# Editing a helical minibinder against a TipAS domain protein

The starting design is a 63-residue minibinder that rests two helices against its target, a TipAS antibiotic-recognition domain-containing protein from Cellulomonas persica. Every structure here is a prediction, and every statement about binding is inferred from those structures without any measurement.

Target sequence: MAWDAAGMSLLPQRSRDARNMLLDAALEFGANWRRDVAELAAERLPELDGQERTALVQEITDVRSGIESWVLRRWEEVGGSWSRADAESAETHVRTAYPWVDERNAEHAVSQATYYAWHG

Starting design: SERIERILGEQRFKVFPHFQKVEEALRAAGIPVTPEIRQALKQAEEEFLEKLRELLERLEAAQ

Predicted starting complex, target first:
């Protein structure tokens, strides 16, 4: 399985679905909150081979981290006066930077990142 | 239990926006959201979730 830009275009639907499923699981607050993404991937995507799974885990970890960092930076720039317009702008950024991220996951990721910024 | 943890996680997501709205209302009324106010709101959030956990645990034990 190729994960570079050209290789990703060869399997866009399967890769998009798997990435959104794992990201969704990684954004849960309940029993899976802060659970190891590698454990979630093994549980939710057992059909992926080890190399594919490892690459996916790294991508989801990096994407979640990147969204959290971007939101925190914007949160600090507005002094914690976070509005709906700020949330919408962050969601647009997420979907522009990571076009495979669906609308629900973009909203969820921004909301969770805002939660972390609020708690400090 | 796994069911209780799932309920609490969902409620944490659903409740957080209401605390953001309280902060917006304070600002609209001319009250700055000071660190003391924000700390009080964080404490209220955690207390709500803890009381909800206690209730759910009692309901589960009564099954």
């Amino acid at each position: 399985m190729a994960w570079d830009a050209a290789g990703m275009s060869l399997l866009p639907q399967r890769s998009r679905d798997a990435r959104n499923m794992l990201l969704d699981a990684a954004l849960e607050f309940g029993a899976n909150w802060r659970r190891d993404v590698a454990e979630l991937a093994a549980e939710r995507l057992p059909e992926l081979d080890g190399q594919e799974r490892t690459a996916l885990v790294q991508e989801i970890t990096d994407v979640r981290s990147g969204i959290e960092s971007w939101v925190l930076r914007r949160w600090e720039e507005v002094g914690g006066s976070w509005s709906r317009a700020d949330a919408e702008s962050a969601e647009t950024h997420v979907r522009t930077a990571y076009p495979w991220v669906d609308e629900r996951n973009a909203e969820h990721a921004v909301s969770q990142a805002t939660y972390y910024a609020w708690h400090g | 239990s796994e069911r209780i943890e799932r309920i609490l996680g969902e409620q944490r997501f659903k409740v957080f926006p209401h605390f953001q709205k309280v902060e917006e209302a304070l600002r609209a009324a001319g009250i700055p959201v000071t660190p003391e106010i924000r700390q009080a709101l964080k404490q209220a959030e955690e207390e709500f979730l803890e009381k909800l956990r206690e209730l759910l645990e009692r309901l589960e034990a009564a099954q």

On binder helix 1, R12 and F13 lie against the target's F29, while F16 covers target T114, Y115 and W118. Binder F19, E23, R38, L41 and K42 also gather around W118. Binder R27 and R38 hydrogen-bond to the loop backbone at target G80, and E45, on helix 2, bonds to target H119.

Each round edits the best design so far, called the incumbent, and is judged against it.

## Round 1: E5F/G9L

From what the model says, E5F/G9L likely diminishes binding. In the incumbent, binder E5 rests on target A31, and G9 only grazes target F29 and G30. The variant has no reliable pose, so its contacts cannot be read. Two larger hydrophobic side chains may fit poorly against this loop. The starting design stays.

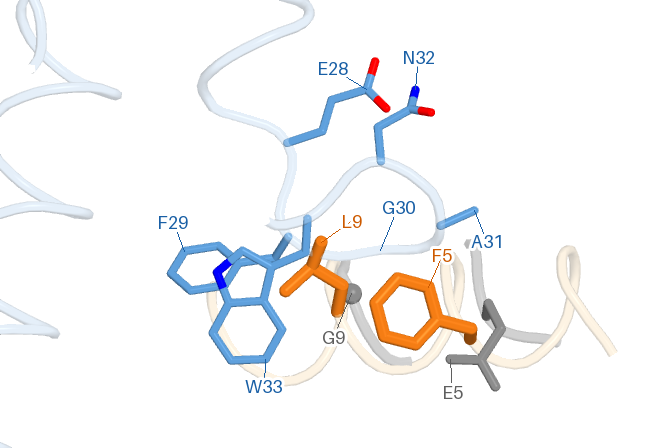
E5F/G9L laid onto the earlier design's pose near target F29, G30 and A31, with old side chains gray, new ones orange and target residues blue. These views use one predicted model apiece and draw its polar contacts as dashes; the text goes by what most predictions agree on, which may be fewer bonds.

## Round 2: F13M/E46Q

The F13M/E46Q variant is predicted to be a stronger binder than the incumbent. Binder F13 lay against target F29 and H108; M13 keeps F29 and meets S111 instead. Position 46 gives up a faint touch on target H119, while neighboring E45 gains a hydrogen bond to target Y115. Flexible methionine may settle better than a rigid ring, though either edit could be responsible. Both carry forward.

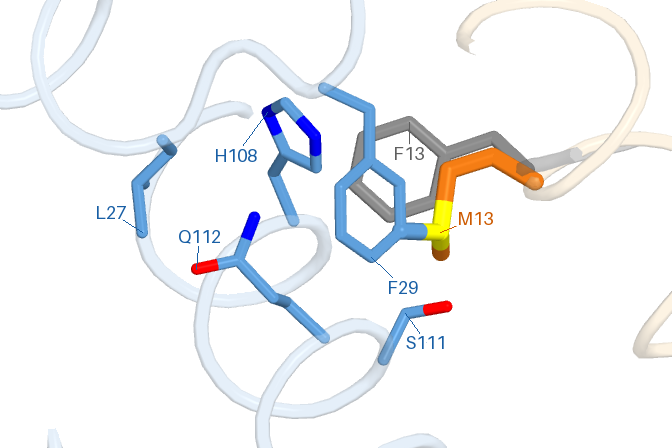
F13M beside target F29, H108 and S111.

## Round 3: R6H/R38Y

R6H/R38Y is likely a large setback, and the model cannot place the variant with confidence. Binder R6 only skims target G30 and A31, but R38 lies on target W118 and hydrogen-bonds to the G80 backbone. Tyrosine lacks arginine's flexible reach and charged tip, which makes position 38 the likelier cause. Neither edit is kept.

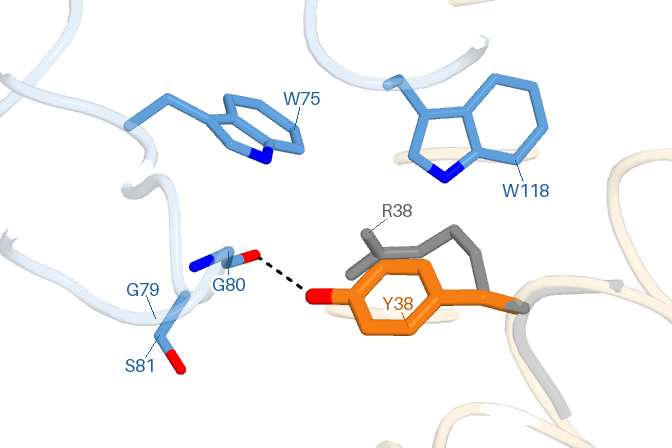
R38Y among target W75, G80 and W118.

## Round 4: R27F/K42R

When R27F/K42R is introduced, the complex is predicted to be weaker. Binder R27 hydrogen-bonded to target S81 and the G80 backbone, whereas F27, with no side-chain donor, makes no lasting contact. R42 lies on target W118 and H119 as lysine did, moving its backbone bond from H119 to W118. The lost grip on the loop seems the better explanation. The incumbent stands.

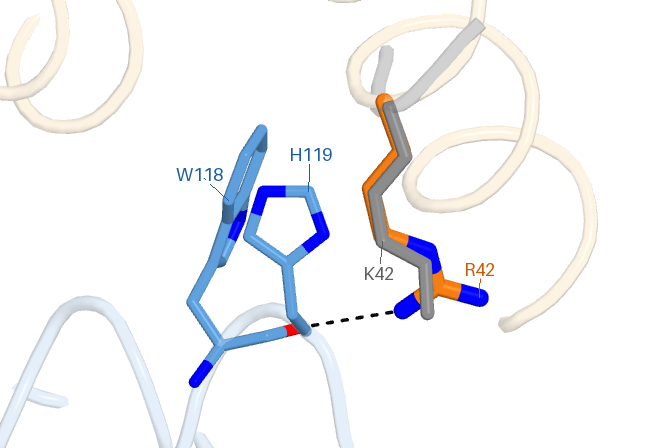
K42R beside target W118 and H119.

## Round 5: F19Q/L41A

The model suggests that F19Q/L41A greatly diminishes binding. Binder F19 and L41 both press on target W118, one from each helix. Glutamine is polar and alanine is short, so together they probably strip away hydrophobic cover from the indole ring. No dependable pose emerges, and the pair is dropped.

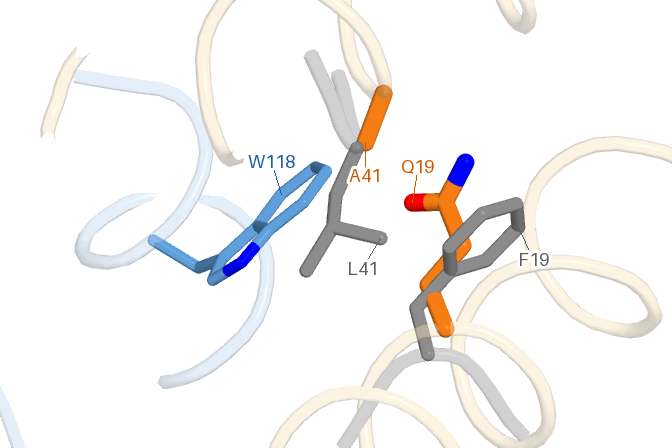
F19Q/L41A around target W118.

## Round 6: F16I/E24A

The F16I/E24A variant is expected to bind far more weakly than the incumbent, and its placement is uncertain. Binder F16 spans target T114, Y115 and W118, while E24 merely brushes target R84. Smaller, branched isoleucine probably cannot cover the same surface as a flat ring, though the lost charge at 24 may also matter. The edits are discarded.

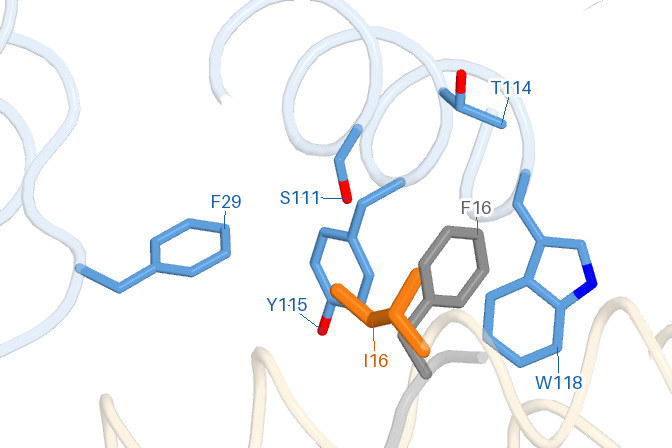
F16I laid onto the earlier design's pose, near target T114, Y115 and W118.

## Round 7: M13Y/R38F

M13Y/R38F is likely a major setback, with no trustworthy pose. Binder M13 fitted against target F29 and S111, and R38 linked target W118 to the G80 backbone. Phenylalanine cannot supply that hydrogen bond, and tyrosine may crowd position 13. This echoes round 3, where 38 also became aromatic. The incumbent is unchanged.

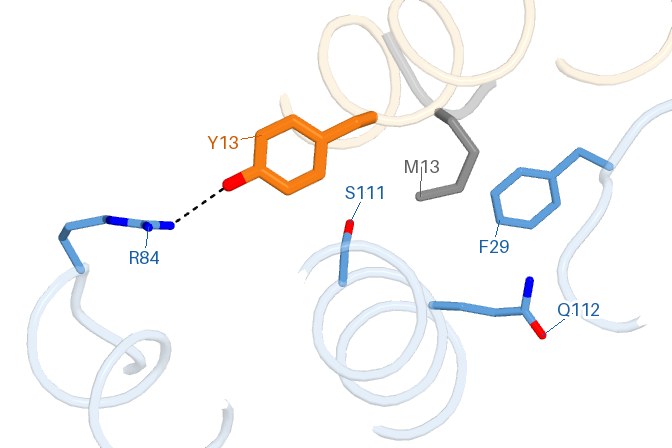
M13Y near target F29, S111 and Q112.

## Round 8: R6I/G9Y

With R6I/G9Y, the modelled complex is about as tight as before. Binder position 6 remains marginal, now grazing target F29 instead of G30 and A31. Y9 does much more than glycine, lying on target E28 and F29 and hydrogen-bonding to Q112 and the L27 backbone. However, binder R12 leaves target W33, and binder M13 leaves F29. The gains and losses appear to cancel, and the pair is not adopted.

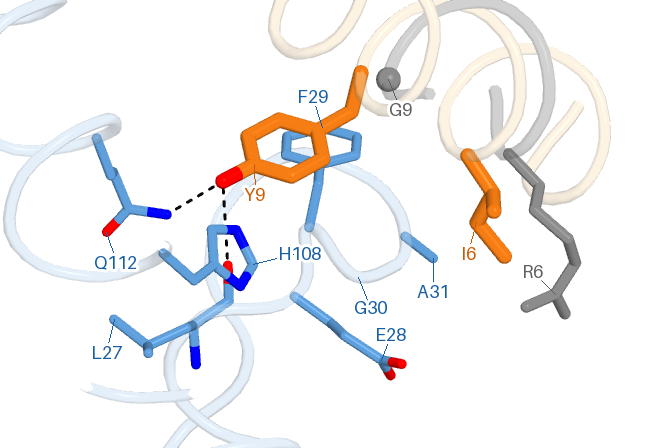
R6I/G9Y near target L27, E28, F29 and Q112.

## Round 9: E5L/L41Y

According to the model, E5L/L41Y likely diminishes binding sharply. Binder E5 now only just reaches target G30 and A31, while L41 sits against target W118. Tyrosine may be too bulky for that spot, but without a reliable pose the two edits cannot be told apart. Both are set aside.

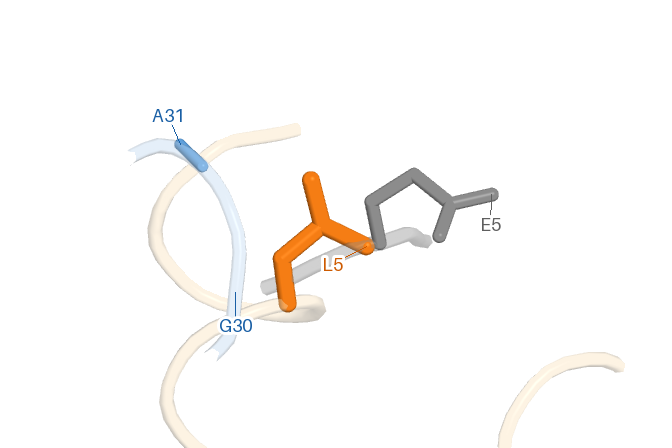
E5L beside target G30 and A31.

## Round 10: G9S/E45S

The G9S/E45S variant is predicted to be a much weaker binder than the incumbent, and it finds no convincing pose. Binder G9 contributes little direct contact, but E45 lies on target Y115 and hydrogen-bonds to both Y115 and H119. Serine is uncharged and probably too short to bridge them. The incumbent remains.

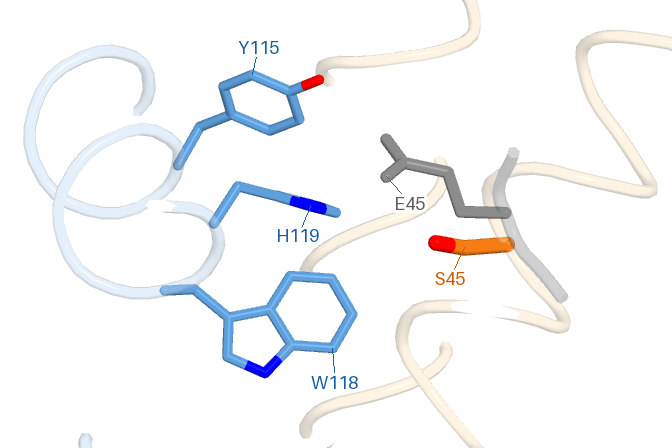
E45S near target Y115, W118 and H119.

## Round 11: P17K/Q20M

P17K/Q20M is likely a large improvement. Binder P17 had no stable contact, whereas K17 forms a salt bridge with target E107. Q20 only skimmed target W82 and T114, whereas M20 nestles against W75, W82 and W118. Methionine's pliable, nonpolar chain suits a cluster of tryptophans, and removing proline may also steady helix 1. The predicted gain belongs to the pair, and comes despite binder E45 losing touch with target Y115. Both edits carry forward.

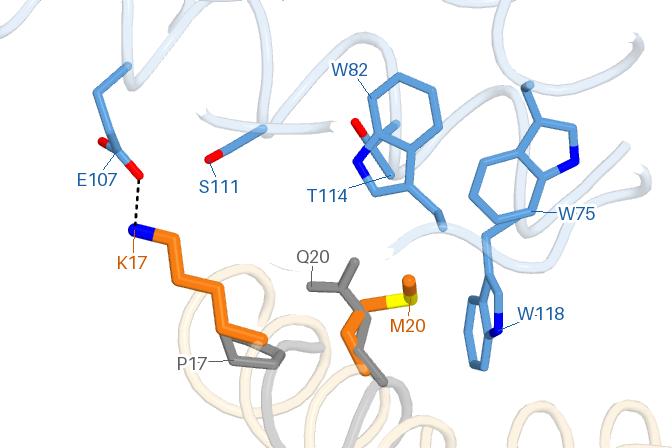
P17K/Q20M with target W75, W82, E107 and W118.

## Round 12: R38K/K42D

When R38K/K42D is introduced, the predicted complex is far weaker. Binder R38 lay on target W75 and W118 and bonded to the G80 backbone; K38 contacts only W118, including a bond to its backbone. D42 hardly reaches target W118 and H119, which K42 covered. Binder E45 now leans on H119, but K17 loses its salt bridge and R27 no longer lies on target S81. Keeping a positive charge at 38 does not preserve the interface in this pair, which is dropped.

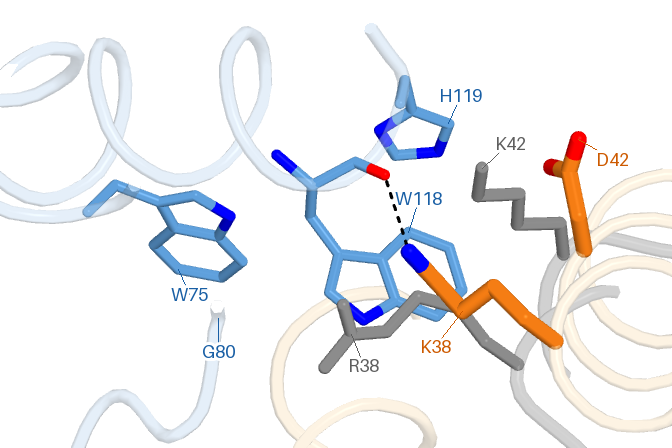
R38K/K42D among target W75, G80, W118 and H119.

## Round 13: M13F/K17H

From what the model says, M13F/K17H likely diminishes binding a great deal. Binder F13 touches target F29 and S111, just as methionine did. H17, shorter than lysine and mostly neutral, loses the salt bridge to target E107 and only brushes S111. That points toward position 17, although the return to phenylalanine may add to the cost. M13 and K17 stay.

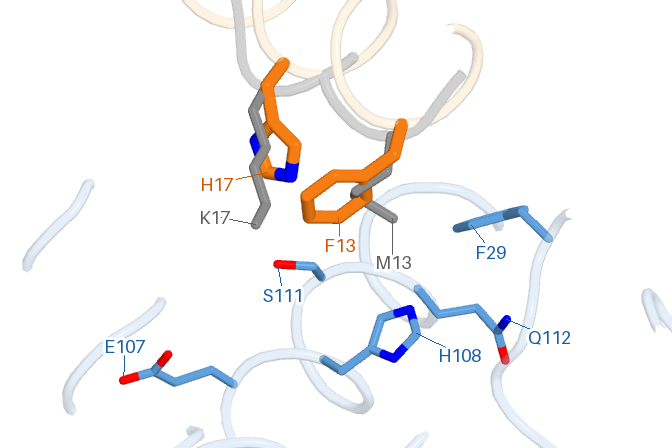
M13F/K17H near target F29, E107 and S111.

## Round 14: Q39R/L59E

The Q39R/L59E variant is expected to be a stronger binder than the incumbent. Neither of these helix 2 positions holds a contact with the target, before or after. Binder E45 regains its hydrogen bond to target Y115, so the effect may be indirect, but the contacts do not explain how. Both edits carry forward.

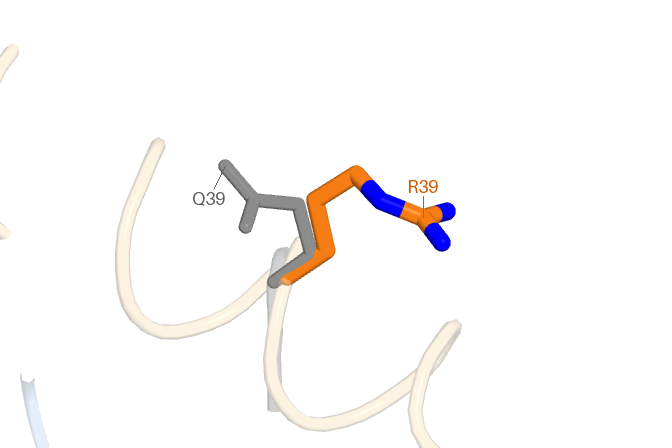
Q39R, with no target residue close enough to be drawn.

## Round 15: K17R/E45R

K17R/E45R is likely a severe setback, leaving the binder without a credible pose. Arginine at 17 could in principle still pair with target E107, as lysine does. At binder position 45, it reverses the charge and replaces an acceptor, bonded to target Y115 and H119, with a longer donor. That seems the more disruptive change. Neither is retained.

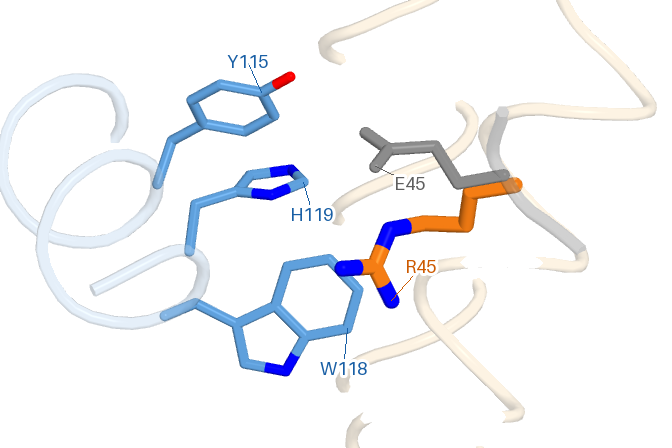
E45R laid onto the earlier design's pose, near target Y115, W118 and H119.

## Round 16: R27Y/R38Q

Once R27Y/R38Q is introduced, the complex is predicted to be much weaker, and its geometry is unresolved. In the incumbent, binder R27 rests on target S81 and bonds to the W82 backbone, while R38 bonds to the G80 backbone. Arginine is well suited to reaching exposed backbone carbonyls, and replacing both plausibly releases this loop. The arginines stay.

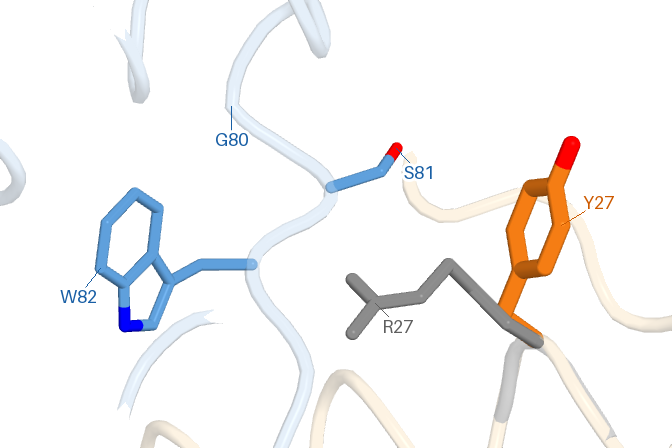
R27Y laid onto the earlier design's pose, beside target G80, S81 and W82.

## Round 17: R27H/L41I

The model indicates that R27H/L41I strongly diminishes binding. Binder H27 barely reaches target S81 and loses arginine's bond to the W82 backbone. I41 still meets target W118, but binder F19 slips off that ring, and binder E45 moves against it while losing its bond to target Y115. Shorter reach at 27 and altered branching at 41 may both contribute. The incumbent holds.

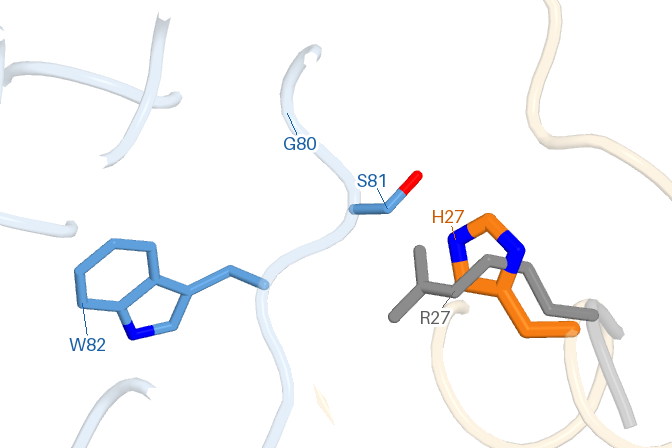
R27H beside target G80, S81 and W82.

## Round 18: F19Y/E45Q

The F19Y/E45Q variant is predicted to bind far more weakly than the incumbent. Binder Y19 still lies on target W118. Q45 keeps a hydrogen bond to target H119 but loses all contact with Y115. Since glutamine is nearly glutamate's size, the carboxylate itself may matter, although the added hydroxyl at 19 could also be costly. The pair is not kept.

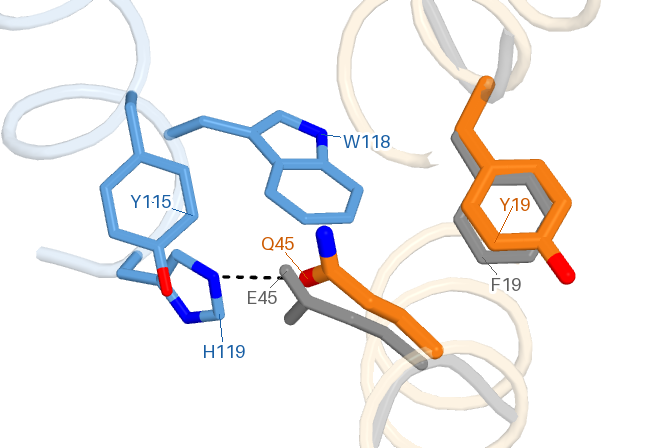
F19Y/E45Q with target Y115, W118 and H119.

## The final design

The best design is the incumbent from round 14, carrying F13M/P17K/Q20M/Q39R/E46Q/L59E. Its interface is modelled with confidence, and it is predicted to bind far better than the start.

Final design: SERIERILGEQRMKVFKHFMKVEEALRAAGIPVTPEIRRALKQAEQEFLEKLRELLEREEAAQ

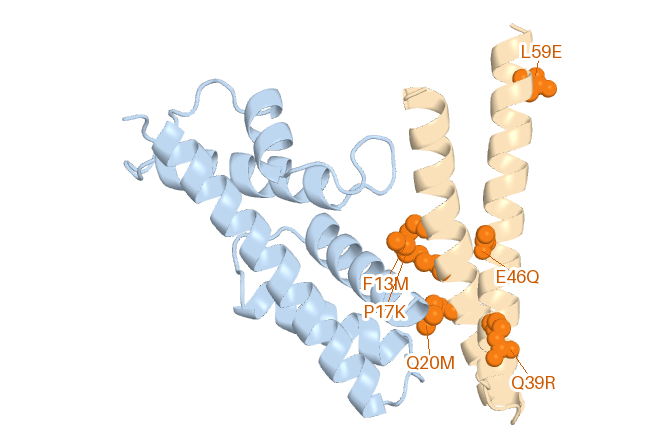
The whole final complex, with the target pale blue, the binder pale orange and side chains that differ from the start as orange spheres.

## What this target wants from a binder

The predictions favor a close hydrophobic fit around target W118, supplied by binder F16, F19 and L41, with M20 extending it to target W75 and W82. Near target F29, they favor flexible M13 alongside R12, which also hydrogen-bonds to target Y115.

Around this center, they favor polar side chains of the right reach and charge. Binder K17 pairs with target E107, and R27 and R38 hold the backbone of the target's G80–W82 loop. Binder K42 lies along target W118 and H119, while E45 bridges Y115 and H119. Binder E23 also bonds to W118, but is never varied.

The predictions argue against replacing either loop-binding arginine, reshaping the side chains around W118, shortening 17 or 42, or removing the carboxylate at 45. Extra hydrophobic bulk at binder positions 5, 6 and 9 brings no predicted gain. Because every edit comes with a partner, these preferences for single positions remain inferences.